The target is a DNA ligase D 3'-phosphoesterase domain-containing protein from Acidobacteriaceae.

Target sequence: MEAEPRRHVFRERAYAMKKHDATRLHYDLRLEWNGVLLSWALPVGPSCYAGVYREAIEMEDHRLAYLLFEGVHETGPIMRWDCGTWEPHPESDDAAGSLSRGILRFTLRGEKLKGSWTLTRTNARTSTSKPIWMLCKDRDAFAESRPGKCILEEQPNSITKKTMVQIVQAWTSPRDKHERQTKLFDM

Starting antibody Fv, with heavy (HC) and light (LC) chains each numbered sequentially: VH: EVQLVESGGGLVQPGGSLRLSCAASGYTFSDNVVHWVRQAPGKGLEWVGMIFVYNGNTRFNPNFKDRFTISADTSKNTAYLQMNSLRAEDTAVYYCATEDTRTFGFDYWGQGTLVTVSS VL: DIQMTQSPSSLSASVGDRVTITCKSSQSLYFSEHSVNYLAWYQQKPGKAPKLLIYWASKLQSGVPSRFSGSGSGTDFTLTISSLQPEDFATYYCQQVLADPLTFGQGTKVEIK

The predicted pose of the binder on its target:
């Protein structure tokens, strides 16, 4: 009998929200599930007000290796605006099934975004036939209650407090950037 | 400098088991992906699988999933390839490699370790 | 799974020659969100590990001589060595890195006359 391999026990699933200064500035939601990053592009970005719906365009799944990237990509600079963990609510415990049904309810444990959120697919599609979902903050203790607030304006910088300009200015080779980026997160 | 060093290769009988190690240094191990790639004598490169070290999730070439497992020990900066039920066709040099998170290129490779499955 | 096919399987050329190796994928490697093709090229010398030459089909890895270049998009890709040098004797592999399982071409052996 061969020995049992050492395996990691239960792990929390990774979450990231990227800010991408492409042709149009937008945000990208990444949710780790079954070895890939489930992905939506948010042209306006998330809102922390309960009952506010923000467009979320379903995108191709990304390889996990992309999770921690911050730097300059072919389409423009990319910031790790938020990061942390996520988990689906019990009724959405199979994310693949939830995607098929067009509703995913989940909890975020980010540095910036927290609490319960819902993604709901609409009947609409982009001009390139990508499904359009709506992202909504659910009513809970983490919903914003103060008038006139926008987390995207109040906390515009990377999780390590860099501006997009600073990210571009510090950009180096992939390996040098990786080492530098890791040190910033450790601080 | 990024360095990867494989070890644990050797001669093993058919049906046997072997665990390979990939010791990493010069980068943040826990924030990266470790791949295993093999090359049978005179043949091309074949992707075996990978581990996302951050959370322990793995992906495999379907041909190996039931016989091989991949794990990592972040306290030792080491990834492992556990090979079970070995066959003669598993004879190969086994490499570990890192993946650049932007480009997906395998930018650093170990020197390889030879596994020979023979009676 | 995405199949990768290289041609030729081998070639012989003289120092100074322009060498072209092709790679074809069974599915497009273009990723529209990033506007890149997820194809890599590697050089492997006998008894050594592969060395990354090209990423995103056309971008030169740091430290790789400028005589190497990559081109192509979608399913058809080319590695070019503009002026072959004695140290370029090796086997060259393409690899798709768009989707798991990751796959390599079968290799092209370049022999110098």
């Amino acid at each position: 009998m061969e020995a049992e391999p050492r395996r990691h026990v239960f792990r929390e699933r990774a979450y990231a929200m990227k800010k991408h200064d492409a042709t149009r500035l937008h945000y990208d939601l990444r949710l780790e599930w079954n070895g890939v990053l489930l992905s939506w592009a948010l042209p306006v970005g998330p809102s922390c007000y309960a009952g506010v719906y923000r467009e979320a365009i379903e995108m191709e799944d990304h390889r996990l290796a992309y999770l921690l990237f911050e730097g300059v990509h072919e389409t423009g600079p990319i910031m790790r605006w938020d990061c942390g963990t996520w988990e689906p609510h019990p009724e959405s415990d199979d994310a693949a099934g939830s995607l098929s049904r067009g509703i995913l309810r989940f909890t975020l444990r980010g540095e910036k975004l927290k609490g319960s959120w819902t993604l709901t697919r609409t009947n609409a599609r982009t001009s390139t036939s990508k499904p359009i979902w709506m992202l909504c903050k659910d009513r809970d203790a983490f919903a914003e209650s103060r008038p006139g607030k926008c987390i995207l304006e109040e906390q515009p910088n990377s999780i390590t407090k860099k501006t997009m300009v600073q990210i571009v200015q510090a950009w180096t080779s992939p390996r040098d950037k990786h080492e530098r980026q890791t040190k910033l997160f450790d601080m | 400098e990024v360095q990867l060093v494989e070890s644990g290769g050797g001669l093993v009988q058919p049906g046997g088991s072997l665990r390979l190690s990939c010791a990493a240094s010069g980068y943040t191990f826990s924030d990266n992906v470790v791949h295993w790639v093999r090359q049978a004598p005179g043949k091309g490169l074949e992707w075996v699988g990978m581990i996302f070290v951050y959370n322990g999730n793995t992906r495999f070439n379907p041909n190996f999933k039931d016989r091989f497992t991949i794990s990592a020990d972040t306290s030792k900066n080491t990834a492992y390839l556990q090979m079970n039920s070995l066959r003669a066709e598993d004879t190969a040099v086994y490499y570990c490699a890192t993946e650049d998170t932007r480009t997906f290129g395998f930018d650093y490779w170990g020197q390889g370790t030879l596994v020979t499955v023979s009676s | 799974d995405i199949q990768m096919t290289q041609s030729p399987s081998s070639l012989s050329a003289s120092v100074g020659d322009r060498v072209t190796i092709t790679c074809k994928s069974s599915q497009s490697l273009y990723f529209s969100e990033h506007s890149v093709n997820y194809l890599a090229w590697y050089q492997q010398k006998p008894g050594k590990a592969p060395k990354l030459l090209i990423y995103w089909a056309s971008k030169l890895q740091s430290g790789v001589p400028s005589r190497f270049s990559g081109s192509g998009s979608g399913t058809d890709f080319t590695l070019t060595i503009s002026s072959l040098q004695p140290e370029d004797f090796a086997t060259y592999y393409c690899q798709q890195v768009l989707a798991d399982p990751l796959t390599f071409g079968q290799g092209t052996k370049v022999e110098i006359k």

All structures and effects described here were predicted by computation, and none was confirmed experimentally.

## Round 1: HC N32→L + LC D100→Y

HC N32 had no steady target contact, while LC D100 formed a salt bridge with target R63. The predicted effect of the pair was positive, and it became the template, the design on which further mutations were made. In a shifted pose, LC Y100 hydrogen-bonded to and lay against target R63, HC Y54 reached target L67, and HC T101 reached target F69. That extra packing may have helped, but neither mutation could be credited alone.

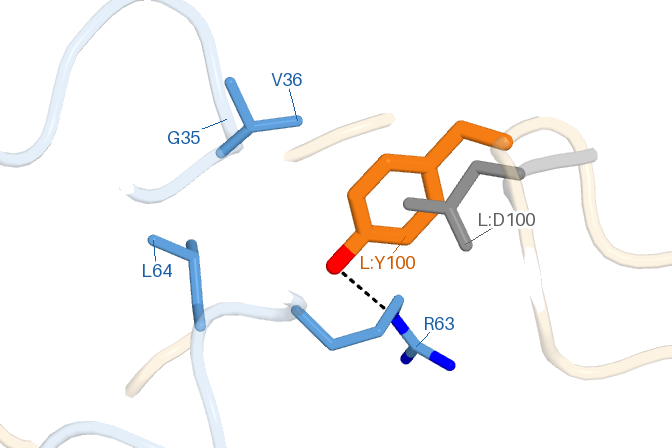
LC D100→Y near target R63 and L64, with the old side chain gray, the new one orange and target residues blue. In every panel, a dashed line is a polar contact in that particular model; a bond that most other predictions lack is treated as absent in the text.

## Round 2: HC D100→T + LC S62→G

HC D100 only grazed target A65, and LC S62 only grazed target R175 and D176. The variant scored far below the template and was dropped. It could not be docked with confidence, which such light contacts did not explain; altered loop conformation was one possibility.

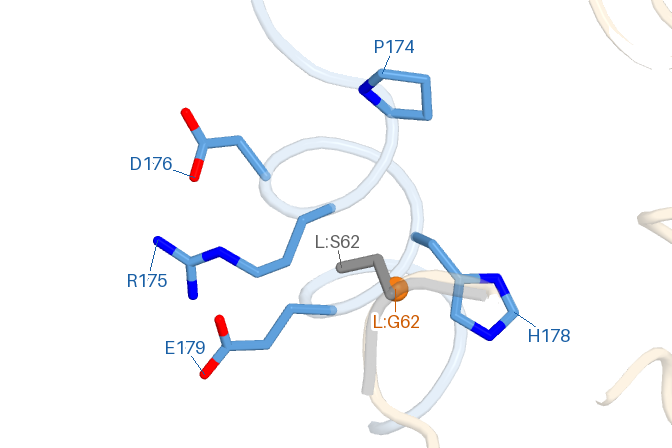
LC S62→G, laid onto the earlier pose, near target R175 and D176.

## Round 3: HC E99→Q + LC L98→W

HC E99 made a salt bridge with target R63 and rested on target A65, while LC L98 brushed the same arginine. The pair was predicted to be strongly deleterious and was discarded. No reliable pose emerged. Losing the charge pair, crowding the site with tryptophan, or both could have been responsible.

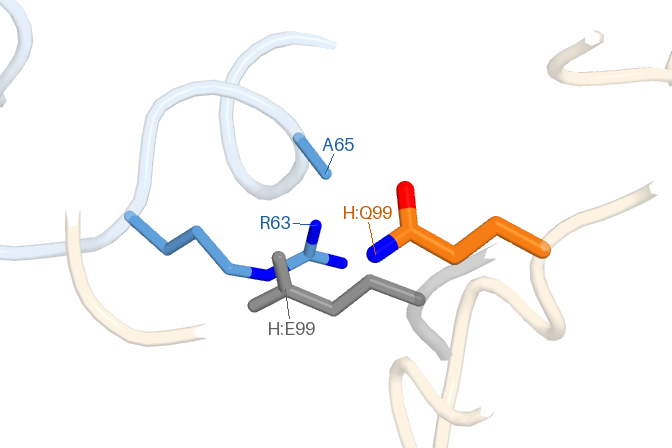
HC E99→Q beside target R63 and A65.

## Round 4: HC F52→I

HC F52, in CDR-H2, lay across target L64, L67 and L68. The isoleucine variant was expected to be a stronger binder and became the template. HC I52 kept target L64 and L68 as the pose moved. Target L64 gained packing from HC R59 and a bond to its backbone from LC Y100, although HC N55 lost its hydrogen bond to target E32. A smaller aliphatic side chain probably fitted this leucine patch more easily than a ring.

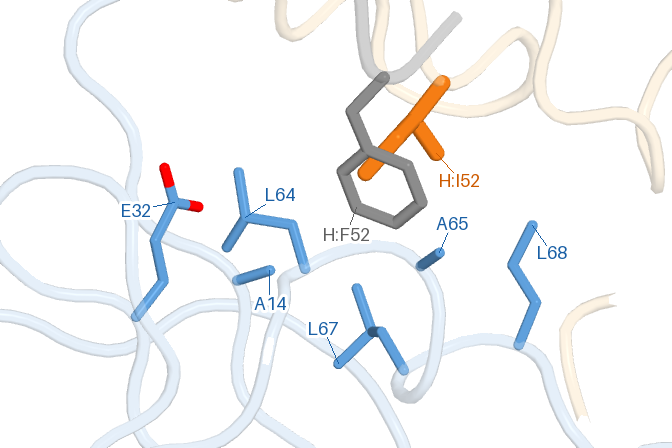
HC F52→I among target L64, L67 and L68.

## Round 5: HC L32→Q

HC L32, in CDR-H1, made only glancing contact with target L68. Glutamine was predicted to be neutral, so leucine stayed. HC Q32 hydrogen-bonded to target R175, which also engaged HC T98, D107 and Y108. These largely polar contacts may have repaid little more than the cost of shedding water.

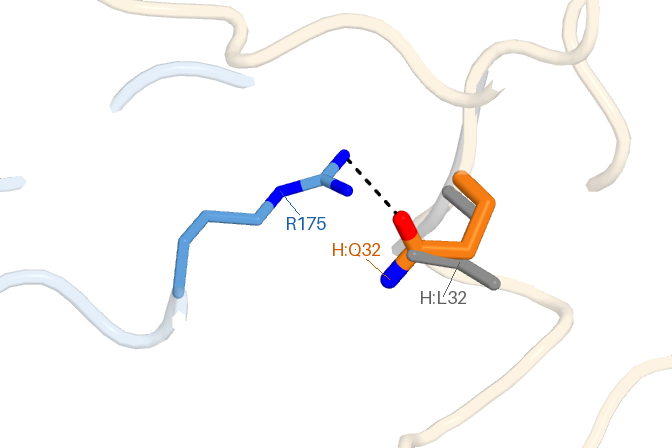
HC L32→Q with target R175.

## Round 6: HC Y27→H + HC T101→W + LC Y100→W

HC Y27 had no lasting contact, HC T101 sat against target A65, L68 and F69, and LC Y100 bonded to target R63 and the L64 backbone. The predicted effect was strongly negative, and the template stood. No pose was trustworthy. Two tryptophans at contact positions may have overfilled the interface, though no mutation was isolated.

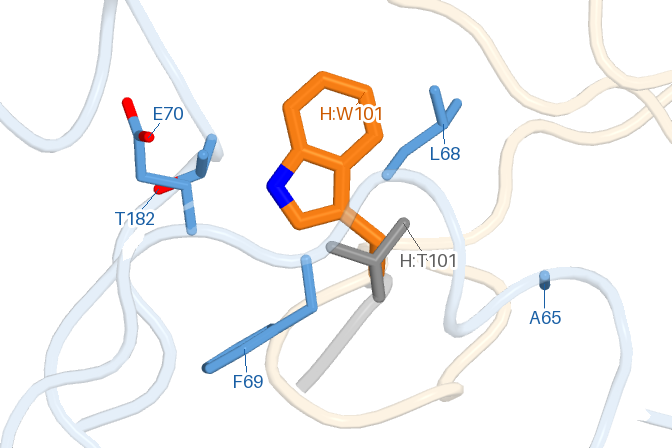
HC T101→W near target A65, L68 and F69.

## Round 7: HC D107→S

HC D107, in CDR-H3, had no consistent partner on the target. Serine scored about level with the template and was not kept. The pose shifted, but serine found no partner either, suggesting that this charge mattered little.

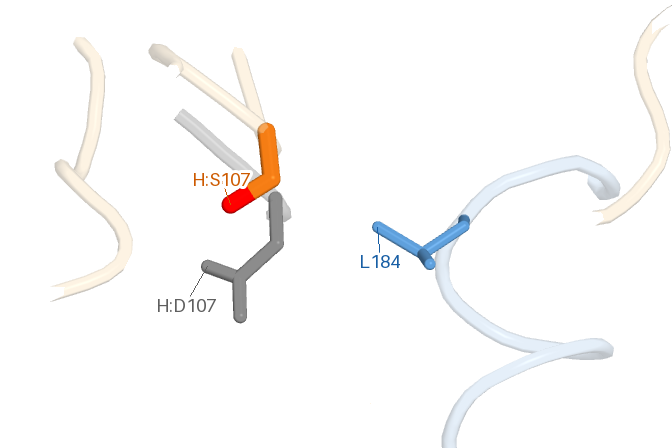
HC D107→S with target L184.

## Round 8: HC L32→R + HC Y54→F + LC L102→V

HC L32 skimmed target L68, HC Y54 covered target L67 and L68, and LC L102 leaned on target R63. Together the mutations were predicted to destabilize the complex greatly and were rejected. In the shifted pose, HC R32 remained marginal, HC F54 and I52 both lost target L68, and LC V102 scarcely reached target R63. Thinner packing was a plausible cause, despite a new contact between HC M50 and target L64.

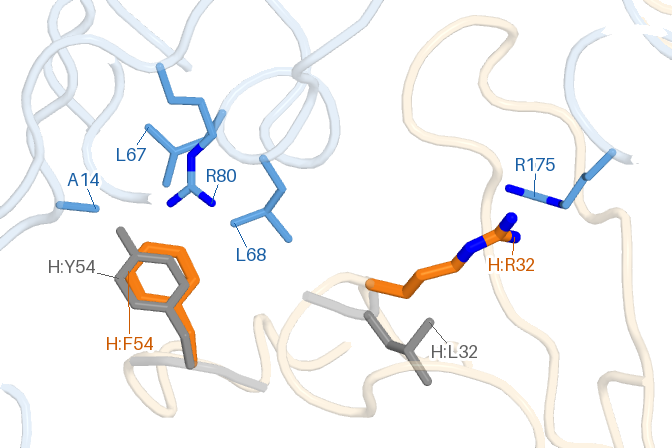
HC Y54→F + HC L32→R near target L67, L68 and R175.

## Round 9: LC E33→H

LC E33, in CDR-L1, formed a salt bridge with target R30, hydrogen-bonded to target E60 and H62, and touched target M59. It also sat close to the like charges of target D28 and E60. The histidine variant was expected to be a much weaker binder, so glutamate stayed. The pose moved, leaving LC H33 with only packing against target M59 and H62. The salt bridge and hydrogen bonds apparently outweighed any repulsion.

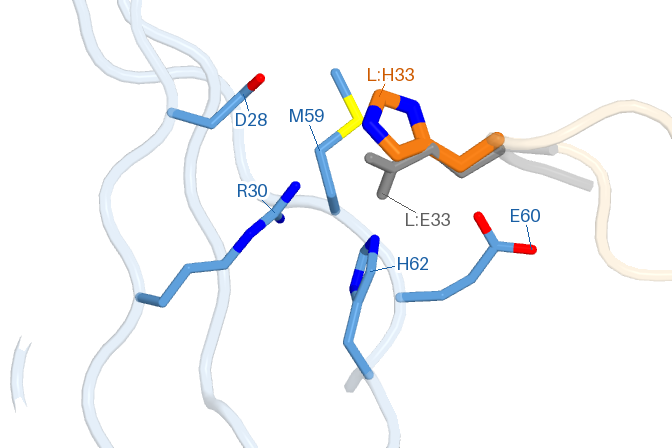
LC E33→H among target D28, R30, M59, E60 and H62.

## Round 10: HC Y54→H + LC L98→P

HC Y54 spanned target L67 and L68, whereas LC L98 hardly met target R63. This pair scored far below the template and was set aside. As the pose shifted, HC H54 held only target L68, and HC F104 lost target A65. The smaller, more polar ring may have covered the leucines poorly, or proline may have distorted CDR-L3.

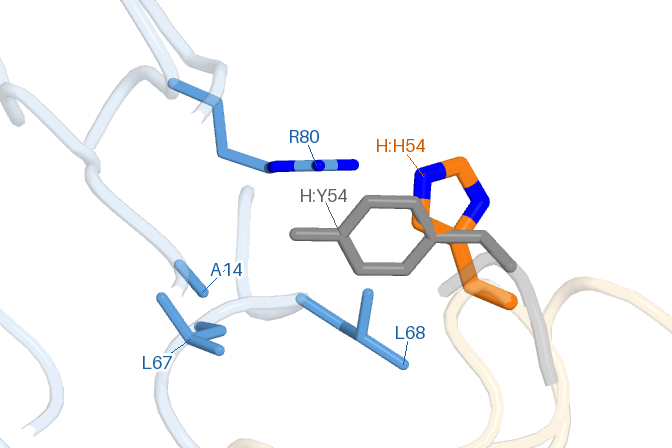
HC Y54→H beside target L67 and L68.

## Round 11: LC Y100→D

LC Y100 lay along target R63, hydrogen-bonding to it and to the backbone of target L64. Restoring the original aspartate was predicted to be beneficial, and it entered the template. The salt bridge to target R63 returned, while LC V97 lost its backbone bond to that arginine. Charge pairing seemed worth more here than aromatic packing. The gain in round 1 may therefore have come from HC L32, although HC position 52 had changed in between.

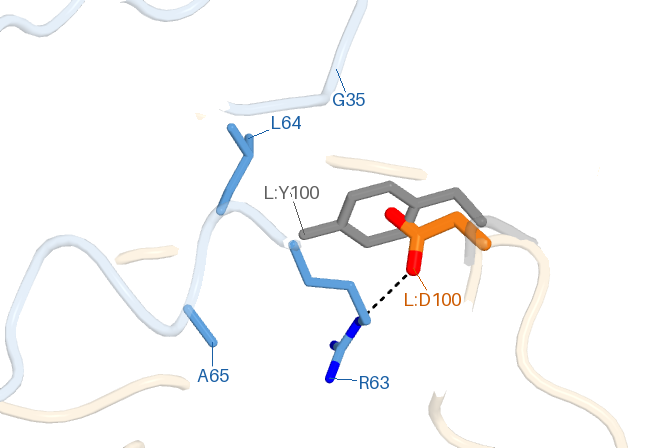
LC Y100→D beside target R63 and L64.

## Round 12: HC I52→L + HC N57→S + HC T101→P

HC I52 touched target L64 and L68, HC N57 hydrogen-bonded to target E32, and HC T101 contacted target A65 and F69. The trio was predicted to stabilize the complex and was carried forward. In a new pose, HC L52 met target L67, HC S57 kept the bond to target E32, and HC P101 rested on target F69.

Hydrogen bonds appeared from HC N55 to target E32, HC R59 to the target G35 backbone, and the HC R102 backbone to target H73, while LC contacts with target E60 and D61 thinned. Proline may have stiffened CDR-H3 and serine may have let CDR-H2 settle closer, but their contributions could not be separated from that of leucine.

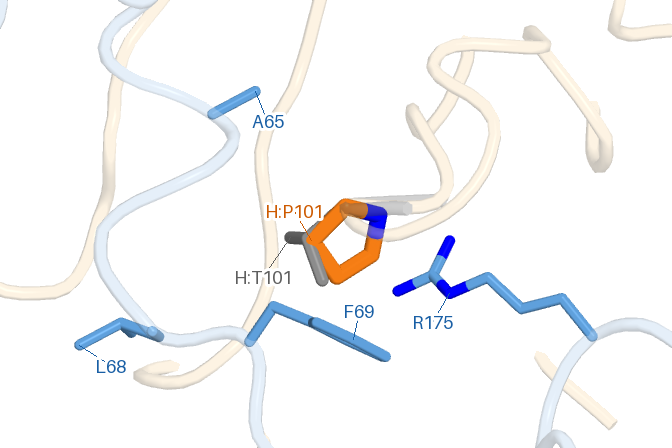
HC T101→P near target A65, L68 and F69.

## Round 13: HC V33→M

HC V33, in CDR-H1, sat against target A65. Methionine had a large negative predicted effect and was dropped. It still touched that alanine, but HC E99 no longer did, and the bonds from HC R59 and R102 to target G35 and H73 disappeared. The longer side chain probably wedged a snug region apart.

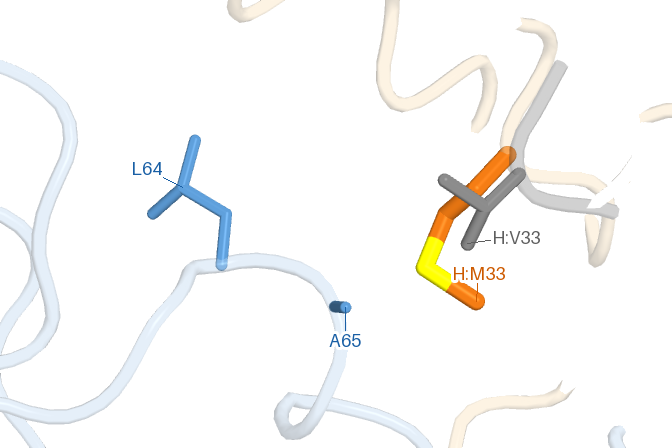
HC V33→M against target L64 and A65.

## Round 14: LC L98→Q

LC L98 lay at the fringe of target R63. The mutation was predicted to be neutral and was not adopted. Glutamine was equally peripheral, which probably explained the indifference, even though LC V97 lost a backbone bond to target R63 that had re-formed in the template.

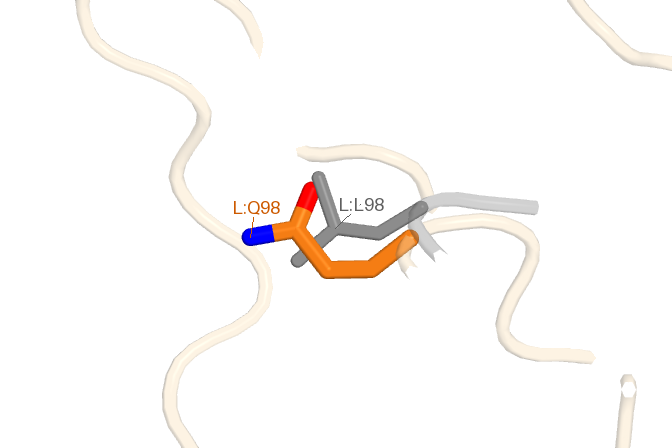
LC L98→Q, with no target residue close enough to draw.

## Round 15: HC Y108→E

HC Y108, at the end of CDR-H3, made no steady target contact. Glutamate scored about the same, leaving the template unchanged. In a shifted pose it just reached target M187, and LC H34 lost its bond to target Y66. The position seemed too remote to matter much.

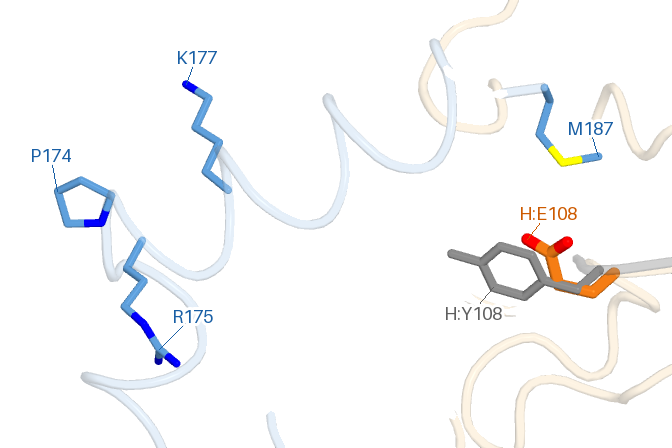
HC Y108→E near target R175, K177 and M187.

## Round 16: LC L98→I

LC L98, still only brushing target R63, was exchanged for its isomer. The predicted effect was negligible, and leucine remained. Isoleucine made the same faint contact, and a regained bond from the LC E33 backbone to target E60 apparently added little.

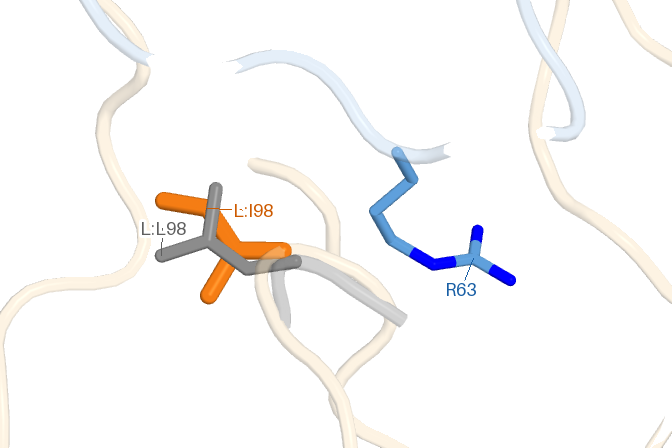
LC L98→I near target R63.

## Round 17: LC H34→G + LC V97→S

LC H34 hydrogen-bonded to target H62 and Y66 and nestled against target Y66 and H73; LC V97 bonded to target R63 through its backbone. The pair was predicted to be deleterious and was not kept. LC S97 preserved the backbone bond, but LC G34 made only a main-chain bond with target E74. The shifted pose added contacts, including a salt bridge from LC K59 to target E74, while HC E99, R102 and F104 each lost one. Removing the histidine ring was the likelier cause, though it was not tested alone.

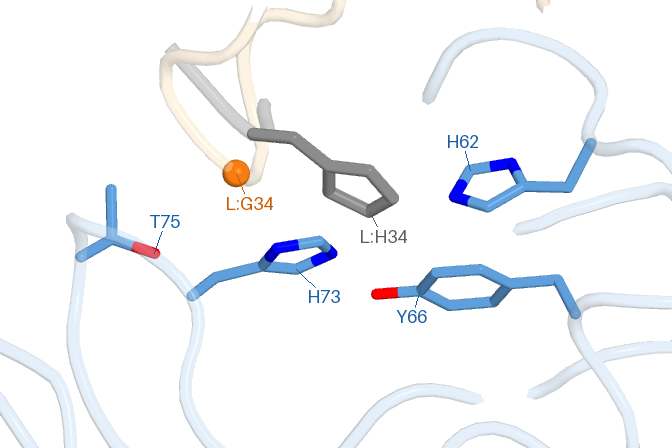
LC H34→G among target H62, Y66, H73 and T75.

## The resulting design and what the target wants

The best design came from round 12 and scored far above the start, differing from it by HC N32→L + HC F52→L + HC N57→S + HC T101→P.

Final sequence: VH: EVQLVESGGGLVQPGGSLRLSCAASGYTFSDLVVHWVRQAPGKGLEWVGMILVYNGSTRFNPNFKDRFTISADTSKNTAYLQMNSLRAEDTAVYYCATEDPRTFGFDYWGQGTLVTVSS VL: DIQMTQSPSSLSASVGDRVTITCKSSQSLYFSEHSVNYLAWYQQKPGKAPKLLIYWASKLQSGVPSRFSGSGSGTDFTLTISSLQPEDFATYYCQQVLADPLTFGQGTKVEIK

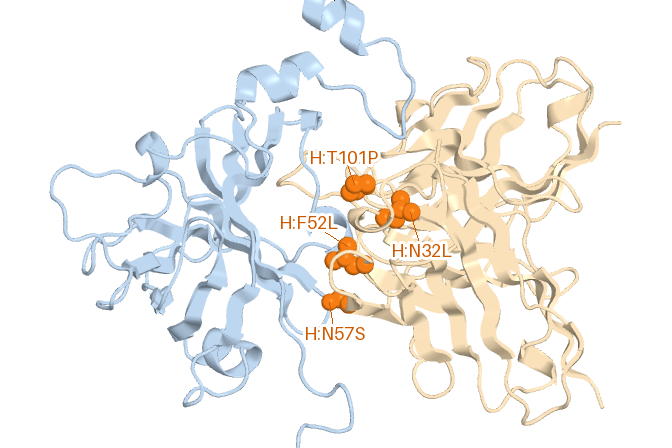
The final complex, with the target pale blue, the binder pale orange and side chains that differ from the start as orange spheres.

The predictions favored acidic partners for two target arginines: HC E99 and LC D100 for R63, and LC E33 for R30, despite its acidic neighbors. Over the largely hydrophobic target stretch from L64 to F69, they favored closely fitted side chains: valine at HC 33, an aliphatic residue at HC 52, aromatic HC Y54 and F104, and a compact residue such as proline at HC 101. Around that core, the preferred design kept hydrogen-bond donors at HC 55 and 57 for target E32, LC H34 against target H62, Y66 and H73, and HC R102 reaching target W171 and D176.

The predictions argued against added bulk at HC 33 and against replacing LC E33. Less certainly, because the mutations came in groups, they disfavored tryptophans in the core, neutralizing HC E99, and trimming HC Y54, LC H34 or LC L102. Single mutations at peripheral HC 32, 107 and 108 and LC 98 brought no predicted gain, even when they added contacts.